# Editing an antibody against an ATP synthase delta/epsilon domain

One target lysine stands out at this site: in the starting model, light-chain aspartates pair with its charge while a tyrosine rests against it. It belongs to an ATP synthase F1 complex delta/epsilon subunit N-terminal domain-containing protein from unclassified Candidatus Saccharibacteria.

Target sequence, possibly a single domain: MRPTKTIGVKIYSPSKVYFDGQALTFSAVNDTGPFDILPRHKNFMSLLRPCNIRIRKPDNLEFVLPISRGVLHVKQDKVTVFLDI

Starting antibody Fv: VH: DVQLQESGPSLVKPSQTLSLTCSVTGDSVAIWEWSWIRKFPGNRLEYMGYVWDYDDIFYNPSLKSRISITRDTSKNQYYLDLNSVTTEDTATYYCANLRKEYWGQGTLVTVSA VL: DIVLTQSPATLSVTPGNSVSLSCRASQSVTVLLHWYQQKSHESPRLLIKYADDRASGIPSRFRGRGRGTRFRLSINSVETEDFGMYFCQQSGSALRTFGGGTKLEIK

Predicted starting complex, target first:
């Protein structure tokens, strides 16, 4: 059995860090619609449209952050979102 | 400027459905999160739920079997239906967009026989 | 549910003096804690968003601080227009919750 894999997520603006932790899943919306990032997701950059970012944490509690726009970057199981909240 | 205005009955009998409308001007209900919040006598605020893009809808678990929040983007309105009300549902009801800092004026709904 | 506990329930102050209001969350909300003022017969008014960012048009005498589970709202040199109810509200989960409120009243 493989151990449960997580992704590292950091969501921030120039002045504030809104989330910095581990996640089972990350969900947001771009111009093509809703999407999810799970462990082993390929590299990816995207502009985010107004949406609720949703993060399922390893304890199965959900973190929710409404945003107006942002820039998402996914590489090597790390998700980084820069906001202009 | 953005304005939110609640409308609907001020008096509802027990066991009936409370139905409210929020009319929005200056912004579109088709995007963003649009919420209902109520304030009970004694200044307790309760978040009831929201409607969002892509039919992303959330209901407070304490209300889940009784609540429905819907929208009509052509009228730029969204709605609250609360079924099977009791006197404990007497409150001032607000429509709001908490992220964008918009609140309606609030409407008092009294549930009594 | 994330429970927000506000203290004190009532705070009596002479205008010109400073006060501090407390909000404690039952679990971490990171910085997703907001402060509202509500005067009689008015809708809630956002004062502080994301723990310490003043909302548009809010005077600098209002200051927020905190992270995680402990948050405070300070009002320096209270003015007569500041009396009313103050609520904290968290948005770190889909189920937003409010504190029970602190009533700020004239001494």
């Amino acid at each position: 059995m493989r151990p449960t894999k997580t992704i590292g997520v950091k969501i921030y603006s120039p002045s504030k860090v809104y989330f910095d932790g581990q996640a089972l899943t990350f969900s947001a919306v771009n111009d093509t619609g809703p999407f999810d990032i799970l462990p082993r997701h390929k590299n990816f950059m995207s502009l985010l449209r107004p949406c609720n970012i949703r993060i399922r944490k390893p304890d199965n509690l959900e973190f929710v952050l409404p945003i107006s726009r942002g820039v998402l970057h996914v590489k090597q199981d790390k998700v980084t979102v820069f906001l202009d909240i | 400027d953005v304005q939110l205005q609640e409308s609907g009955p001020s008096l509802v009998k027990p066991s009936q459905t409370l139905s409210l409308t929020c009319s929005v001007t200056g912004d579109s209900v088709a995007i963003w999160e649009w919420s209902w919040i109520r304030k009970f006598p004694g200044n307790r605020l309760e978040y009831m739920g929201y409607v969002w893009d892509y039919d992303d809808i959330f209901y407070n678990p304490s209300l889940k079997s009784r609540i429905s929040i819907t929208r009509d983007t052509s009228k730029n309105q969204y709605y609250l239906d609360l079924n099977s009300v009791t006197t404990e549902d007497t409150a001032t009801y607000y429509c709001a967009n908490l992220r964008k800092e918009y609140w309606g004026q609030g409407t008092l709904v009294t549930v009594s026989a | 549910d994330i429970v927000l506990t506000q203290s004190p329930a009532t705070l009596s102050v002479t205008p010109g003096n400073s006060v501090s209001l407390s909000c404690r969350a039952s679990q971490s909300v990171t910085v997703l804690l907001h402060w509202y003022q509500q005067k009689s017969h008015e809708s809630p008014r956002l004062l502080i968003k994301y723990a310490d960012d003043r909302a548009s048009g809010i005077p600098s005498r209002f200051r927020g601080r905190g992270r995680g589970t402990r948050f405070r709202l300070s009002i320096n040199s209270v003015e007569t227009e500041d009396f009313g109810m103050y609520f904290c509200q968290q948005s770190g989960s889909a189920l937003r919750t409010f504190g029970g409120g602190t009533k700020l009243e004239i001494k």

All structures and outcomes here come from prediction, not measurement. Numbering runs sequentially along each chain rather than following an antibody scheme.

## Step 1

Light-chain Leu32Tyr changes a CDR-L1 residue lying against target Phe63 and Leu65, while light-chain Gly92Pro changes a CDR-L3 residue whose backbone hydrogen-bonds to that of target Val64. The predicted loss is large. No reliable pose emerges. Proline lacks a backbone NH and tyrosine needs more room, so either could be responsible.

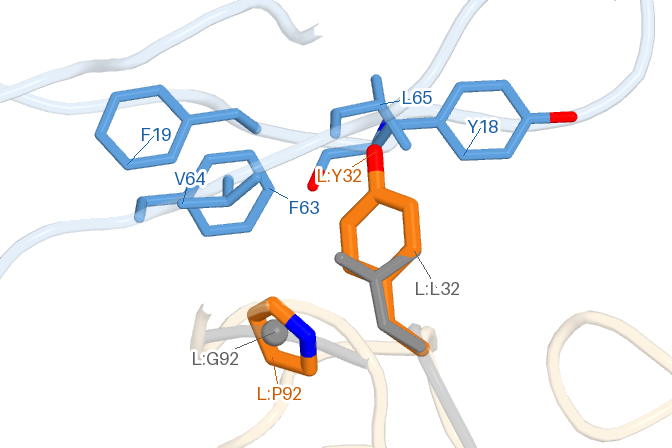
Light-chain Leu32Tyr and Gly92Pro overlaid on the earlier pose, with old side chains gray, new ones orange, and target residues including Phe63, Val64 and Leu65 blue. Here and below, any dashes link polar atoms that lie close in one sampled model; the text goes by what most predictions agree on, which may be fewer bonds.

## Step 2

Light-chain Thr30Gly and Leu32Ala trim CDR-L1, where threonine hydrogen-bonds to the target's Tyr18 backbone and leucine meets its Phe63 and Leu65. The prediction is essentially unchanged. Neither replacement keeps a steady contact, suggesting that these interactions are dispensable. The starting design stays.

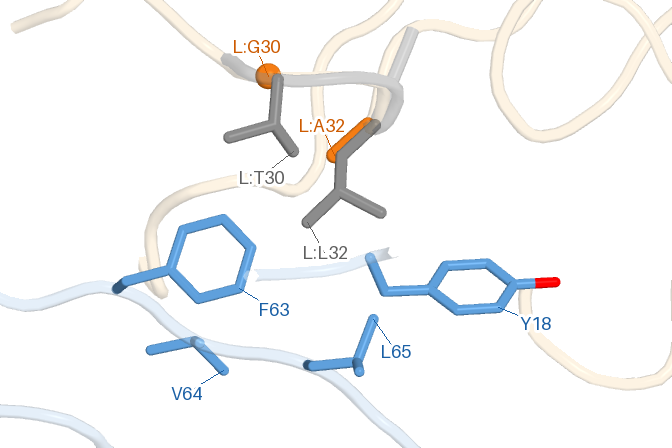
Light-chain Thr30Gly and Leu32Ala near target Tyr18, Phe63 and Leu65.

## Step 3

Light-chain Ser91Arg replaces a CDR-L3 serine that grazes target Val64. There is no clear predicted gain or loss, and the edit is dropped. Arginine also only brushes Val64, apparently adding little, while heavy-chain Glu33 loses its hydrogen bond to target Asn52.

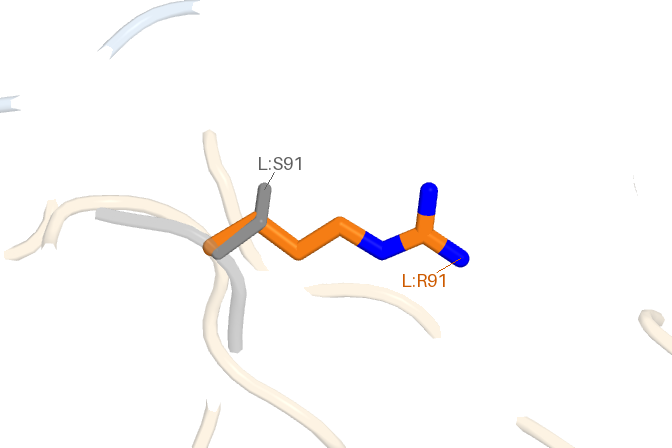
Light-chain Ser91Arg, with no target residue near enough to draw.

## Step 4

Heavy-chain Arg99His alters CDR-H3, where arginine rests on target Pro66 and hydrogen-bonds to its backbone. A predicted gain makes this the best design so far. Histidine contacts target Pro66 and Ile67 and hydrogen-bonds to Ser68. Its compact, polar ring probably fits this strand end better than a long, flexible side chain.

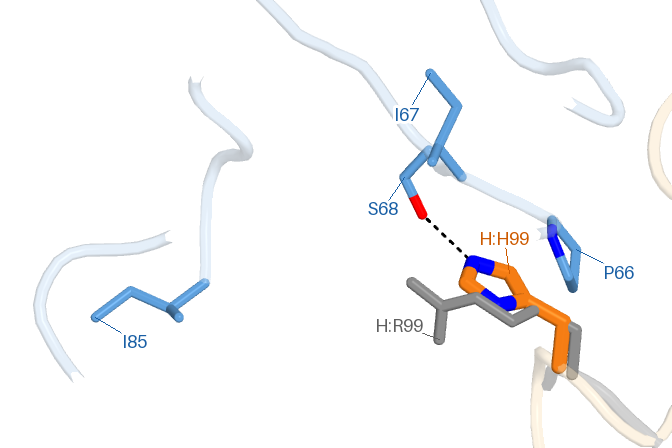
Heavy-chain Arg99His beside target Pro66, Ile67 and Ser68.

## Step 5

Heavy-chain Tyr50Glu replaces a CDR-H2 tyrosine that hydrogen-bonds to target Asn52 and Arg54. The result is a predicted loss. Glutamate scarcely reaches Asn52 and seems too short to stand in for tyrosine. Heavy-chain Glu33 also loses its bond to target Asn52, light-chain Leu32 its contact with target Leu65, and light-chain Gly92 its bond to target Val64.

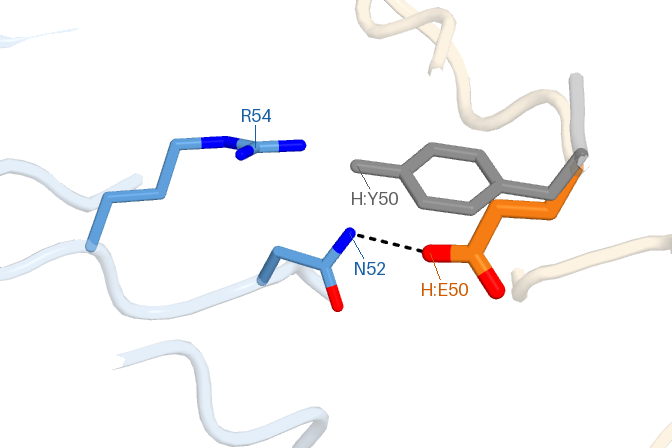
Heavy-chain Tyr50Glu with target Asn52 and Arg54.

## Step 6

Heavy-chain Ile31Val shortens a CDR-H1 residue with no stable contact, and heavy-chain Tyr54Phe removes the hydroxyl from a CDR-H2 ring covering target Val29, Gly33 and Pro34. Together they bring a predicted loss. Phenylalanine keeps Val29 and Pro34 but leaves Gly33, and valine remains unengaged. The hydroxyl may help seat the ring, though neither edit is isolated.

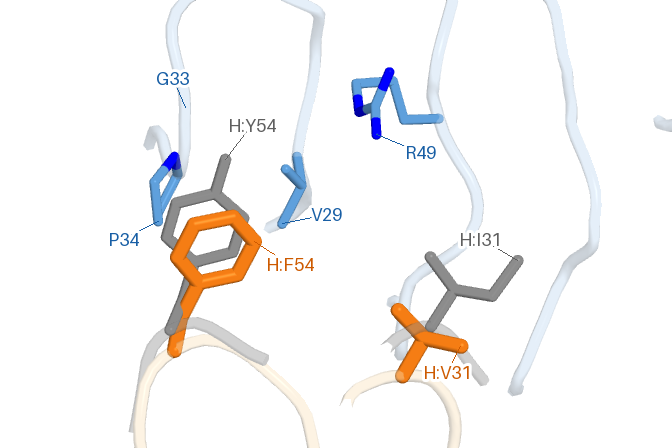
Heavy-chain Ile31Val and Tyr54Phe near target Val29, Gly33 and Pro34.

## Step 7

Heavy-chain Asp56Ser removes a CDR-H2 carboxylate that hydrogen-bonds to target Asn52 and pairs with Arg54. Light-chain Leu32Lys replaces the leucine against target Phe63 and Leu65. A large predicted loss follows, with no dependable placement of the antibody. Losing a salt bridge and putting charge on a hydrophobic patch are both plausible causes.

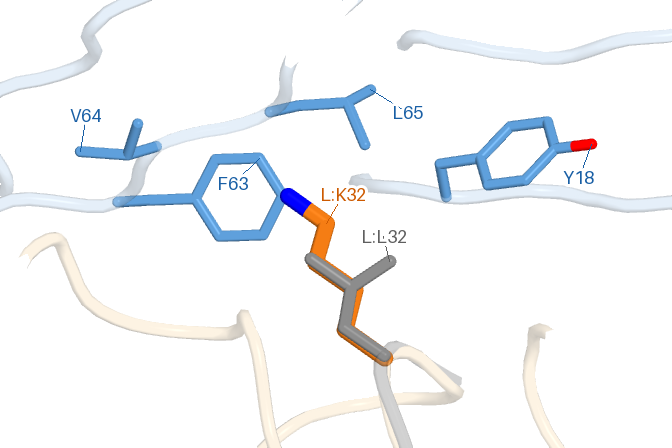
Light-chain Leu32Lys overlaid on the earlier pose, near target Phe63 and Leu65.

## Step 8

Light-chain Asp53Trp exchanges a CDR-L2 aspartate salt-bridged to target Lys16. This single edit produces a large predicted loss. The pose becomes uncertain, probably because tryptophan removes the complementary charge, adds too much bulk, or both.

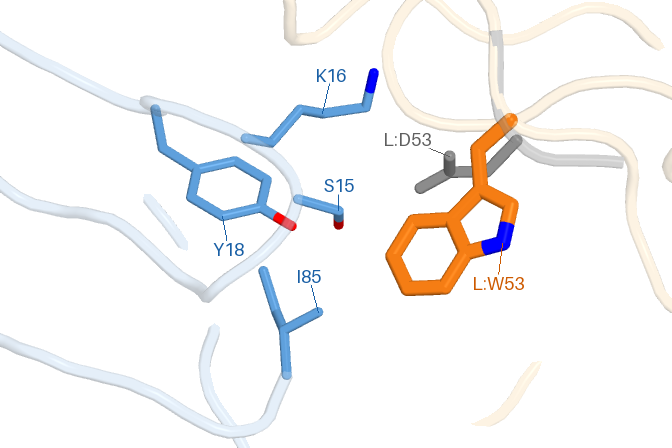
Light-chain Asp53Trp with target Ser15, Lys16 and Tyr18.

## Step 9

Heavy-chain Glu33Arg, in CDR-H1, and heavy-chain Tyr50Trp both replace hydrogen-bond partners of target Asn52; the tyrosine also bonds to target Arg54. The pair gives a large predicted loss and no trustworthy pose. Charge reversal near a target arginine, or a larger ring without the hydroxyl, could disrupt this polar network.

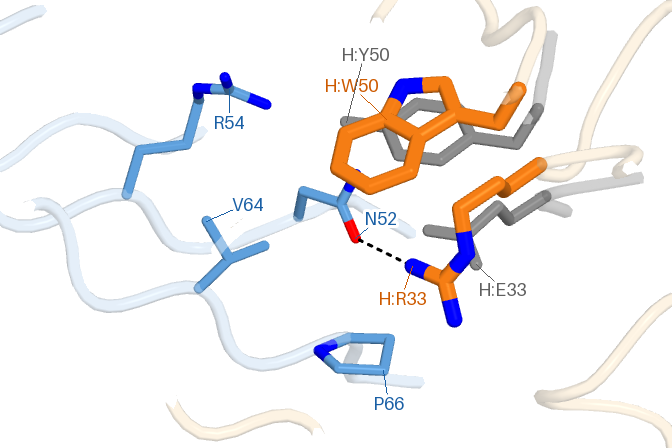
Heavy-chain Glu33Arg and Tyr50Trp around target Asn52 and Arg54.

## Step 10

Heavy-chain Tyr50Arg changes only the tyrosine bonded to target Asn52 and Arg54. It comes out as a predicted loss. The new arginine sits near target Arg54, where repulsion is likely, and light-chain Gly92 loses its backbone bond to target Val64. Since both charges fare worse here, tyrosine's shape and neutral hydroxyl probably matter.

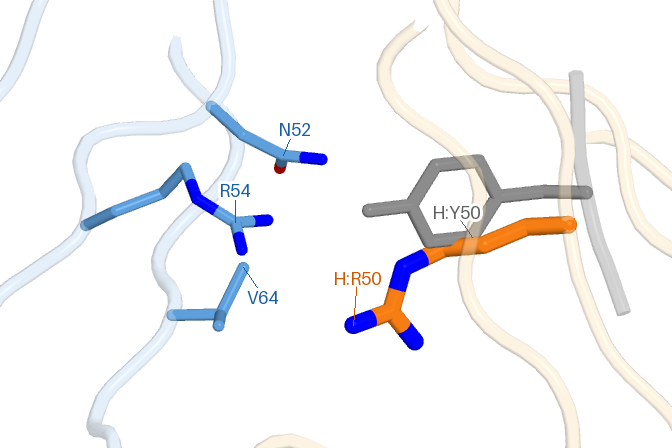
Heavy-chain Tyr50Arg beside target Asn52, Arg54 and Val64.

## Step 11

Heavy-chain Tyr54Arg replaces the ring over target Val29, Gly33 and Pro34, while heavy-chain Asp56Ser replaces the partner of target Asn52 and Arg54. The combination yields a predicted loss. Arginine finds no lasting contact, serine keeps only a hydrogen bond to target Arg54, and heavy-chain Trp52 leaves target Pro66. Reduced packing and lost charge pairing may both contribute.

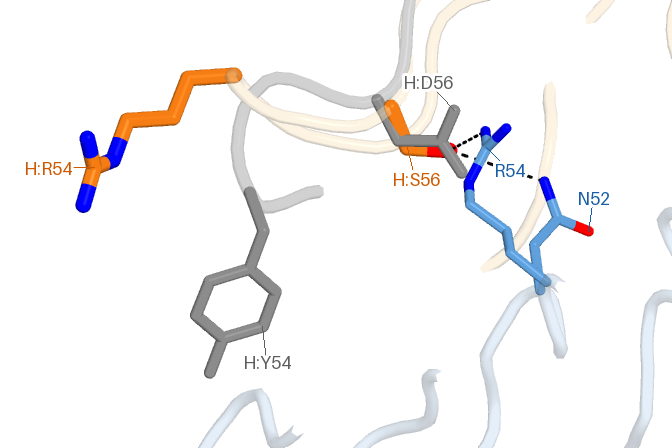
Heavy-chain Tyr54Arg and Asp56Ser near target Asn52 and Arg54, with the old binder overlaid on the new pose.

## Step 12

Heavy-chain His99Ile removes the ring engaging target Pro66, Ile67 and Ser68, and light-chain Gly92Leu adds a side chain where the backbone bonds to target Val64. Here the predicted loss is large. Isoleucine retains only Pro66, whereas leucine keeps the backbone bond and reaches target Phe63. The missing histidine contacts are a plausible cause, but the edits are not separated.

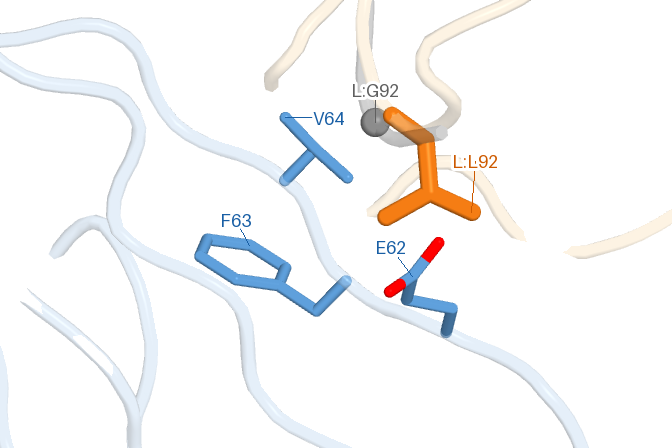
Light-chain Gly92Leu alongside target Glu62, Phe63 and Val64.

## Step 13

Light-chain Thr30Gly removes the threonine bonded to the target's Tyr18 backbone, and light-chain Ala94Ser changes a CDR-L3 alanine that skims target Arg54 and Val64. The prediction holds level, so neither is kept. Serine hydrogen-bonds to Arg54 while glycine loses contact; the effects may cancel, or both may be small.

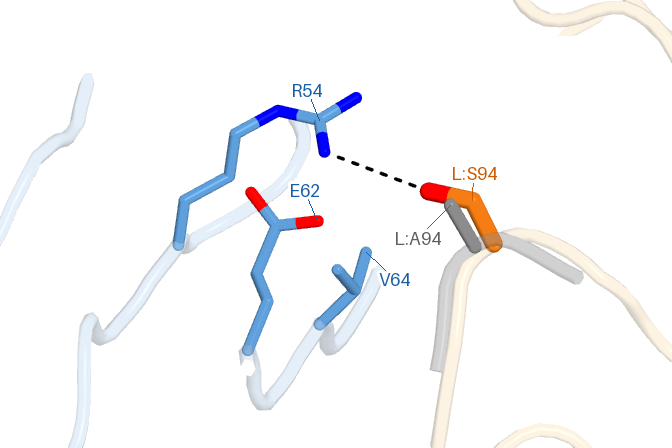
Light-chain Ala94Ser with target Arg54, Glu62 and Val64.

## Step 14

Heavy-chain Trp32Met replaces a CDR-H1 ring against target Pro50 and Ser68, and light-chain Asp52Tyr replaces a CDR-L2 salt-bridge partner of target Lys16. The design takes a large predicted loss. Methionine touches only Pro50, and tyrosine lies against Lys16 without balancing its charge. Either change could account for the drop.

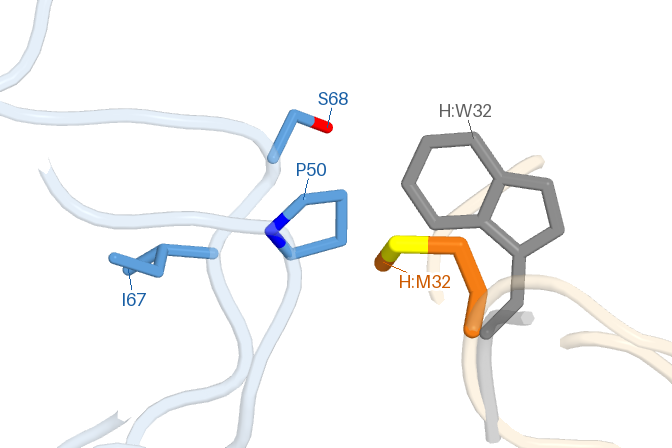
Heavy-chain Trp32Met near target Pro50, Ile67 and Ser68.

## Step 15

Light-chain Arg96Ile changes a CDR-L3 arginine in only glancing contact with target Asn52, Val64 and Pro66. A large predicted loss results. Isoleucine makes no steady contact, and the bonds from heavy-chain Glu33 to target Asn52 and light-chain Gly92 to target Val64 disappear. Arginine's direct contacts don't explain this; it may organize its neighbours.

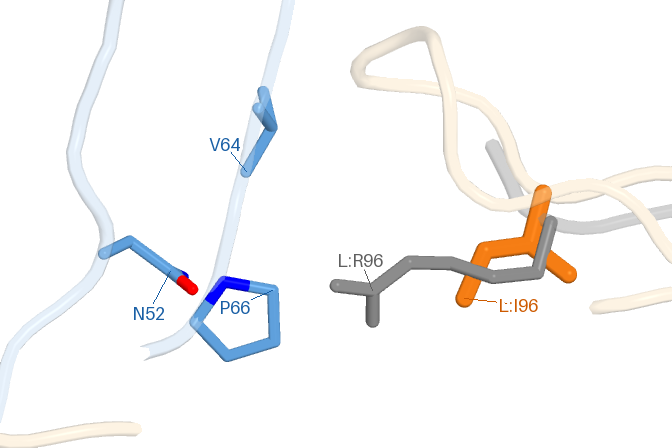
Light-chain Arg96Ile with target Asn52, Val64 and Pro66.

## Step 16

Light-chain Ser93Arg and Ala94Ser alter CDR-L3, where serine brushes target Glu62 and Val64, and alanine brushes target Arg54 and Val64. This is a predicted gain, and both edits join heavy-chain His99 in the best design so far. Arginine lies against Glu62, while the new serine hydrogen-bonds to Arg54 and makes a backbone hydrogen bond with Glu62. The pair seems to suit this charged patch, though neither is tested alone.

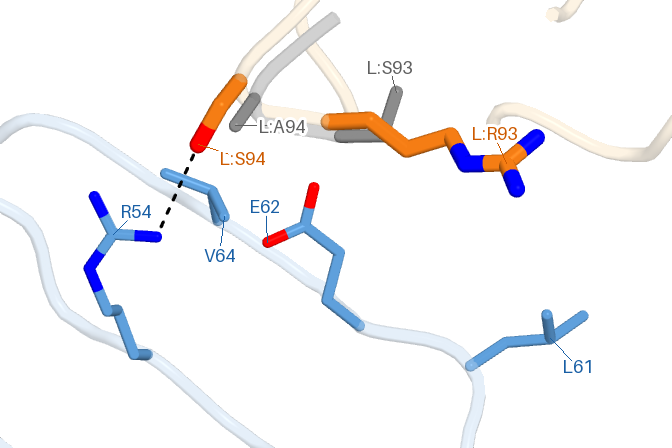
Light-chain Ser93Arg and Ala94Ser beside target Arg54, Glu62 and Val64.

## Step 17

Heavy-chain Ile31Tyr replaces an isoleucine now touching target Pro50, and heavy-chain Tyr54Val shrinks the residue covering target Val29, Gly33 and Pro34. The outcome is a predicted loss. Neither replacement holds a contact, and heavy-chain His99 loses target Pro66 and Ser68. New contacts from heavy-chain Trp32 to target Ile67 and light-chain framework Arg67 to the target's Val17 backbone apparently cannot compensate.

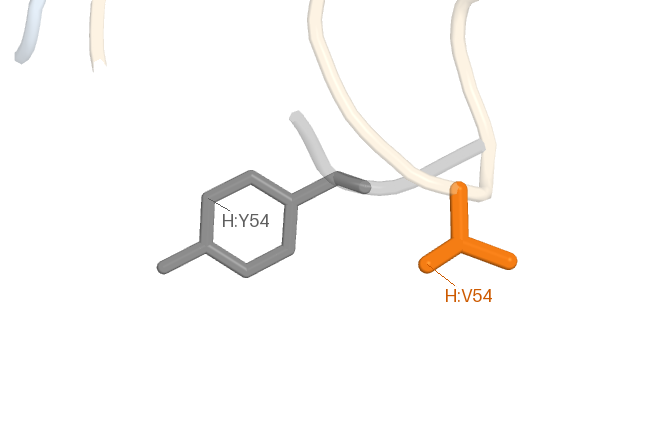
Heavy-chain Tyr54Val, with the old binder overlaid on the new pose and no target residue within drawing range.

## Step 18

Light-chain Gly92Ile replaces the glycine whose backbone pairs with target Val64. It delivers a predicted gain and is kept. Isoleucine preserves that bond and settles against target Phe63, although light-chain Val31 loses target Tyr18. Added hydrophobic packing probably helps. Leucine makes the same contacts in step 12, which suggests, without proving, that heavy-chain His99Ile drives that loss.

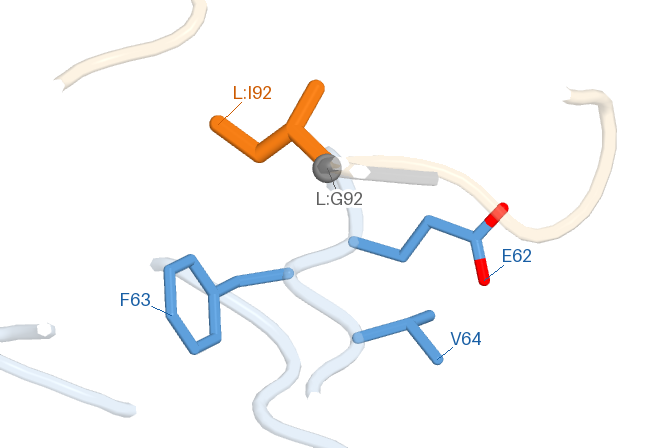
Light-chain Gly92Ile alongside target Glu62, Phe63 and Val64.

## The final design

The overall best carries heavy-chain Arg99His and light-chain Gly92Ile, Ser93Arg and Ala94Ser. It shows a large predicted gain over the start, with a confidently modelled interface.

Final sequence: VH: DVQLQESGPSLVKPSQTLSLTCSVTGDSVAIWEWSWIRKFPGNRLEYMGYVWDYDDIFYNPSLKSRISITRDTSKNQYYLDLNSVTTEDTATYYCANLHKEYWGQGTLVTVSA VL: DIVLTQSPATLSVTPGNSVSLSCRASQSVTVLLHWYQQKSHESPRLLIKYADDRASGIPSRFRGRGRGTRFRLSINSVETEDFGMYFCQQSIRSLRTFGGGTKLEIK

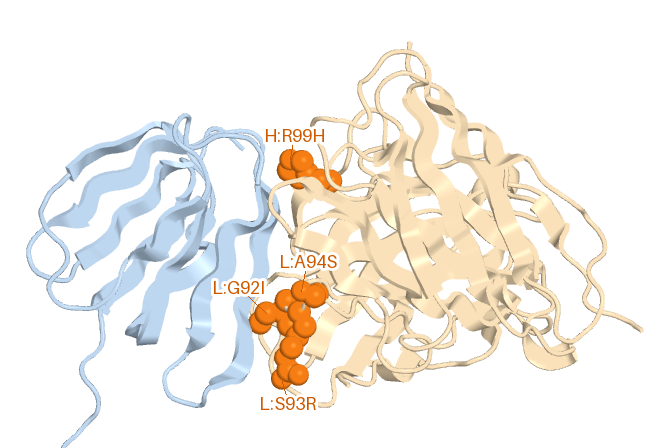
The final complex, with the target pale blue, the binder pale orange and side chains that differ from the start as orange spheres.

## What this target wants

Around target Asn52 and Arg54, the predictions favor a polar network of heavy-chain Glu33, Tyr50 and Asp56, with light-chain Arg96 retained nearby. At target Lys16, they favor acidic partners, light-chain Asp53 and probably Asp52. Rings appear to suit the proline-bearing surfaces: heavy-chain Trp32 and Trp52 at target Pro50, heavy-chain Tyr54 at target Pro34, and heavy-chain His99 along target Pro66 to Ser68.

Along target Glu62 to Val64, they favor hydrophobic light-chain Ile92 with its backbone bond intact, followed by polar Arg93 and Ser94. Light-chain positions 30 and 32 tolerate smaller residues.

The predictions argue against either charge at heavy-chain 50, tryptophan at light-chain 53 and isoleucine at light-chain 96. With less certainty, because the evidence comes from paired edits, they also discourage proline at light-chain 92, tyrosine or lysine at light-chain 32, and replacing heavy-chain Trp32, Tyr54 or His99.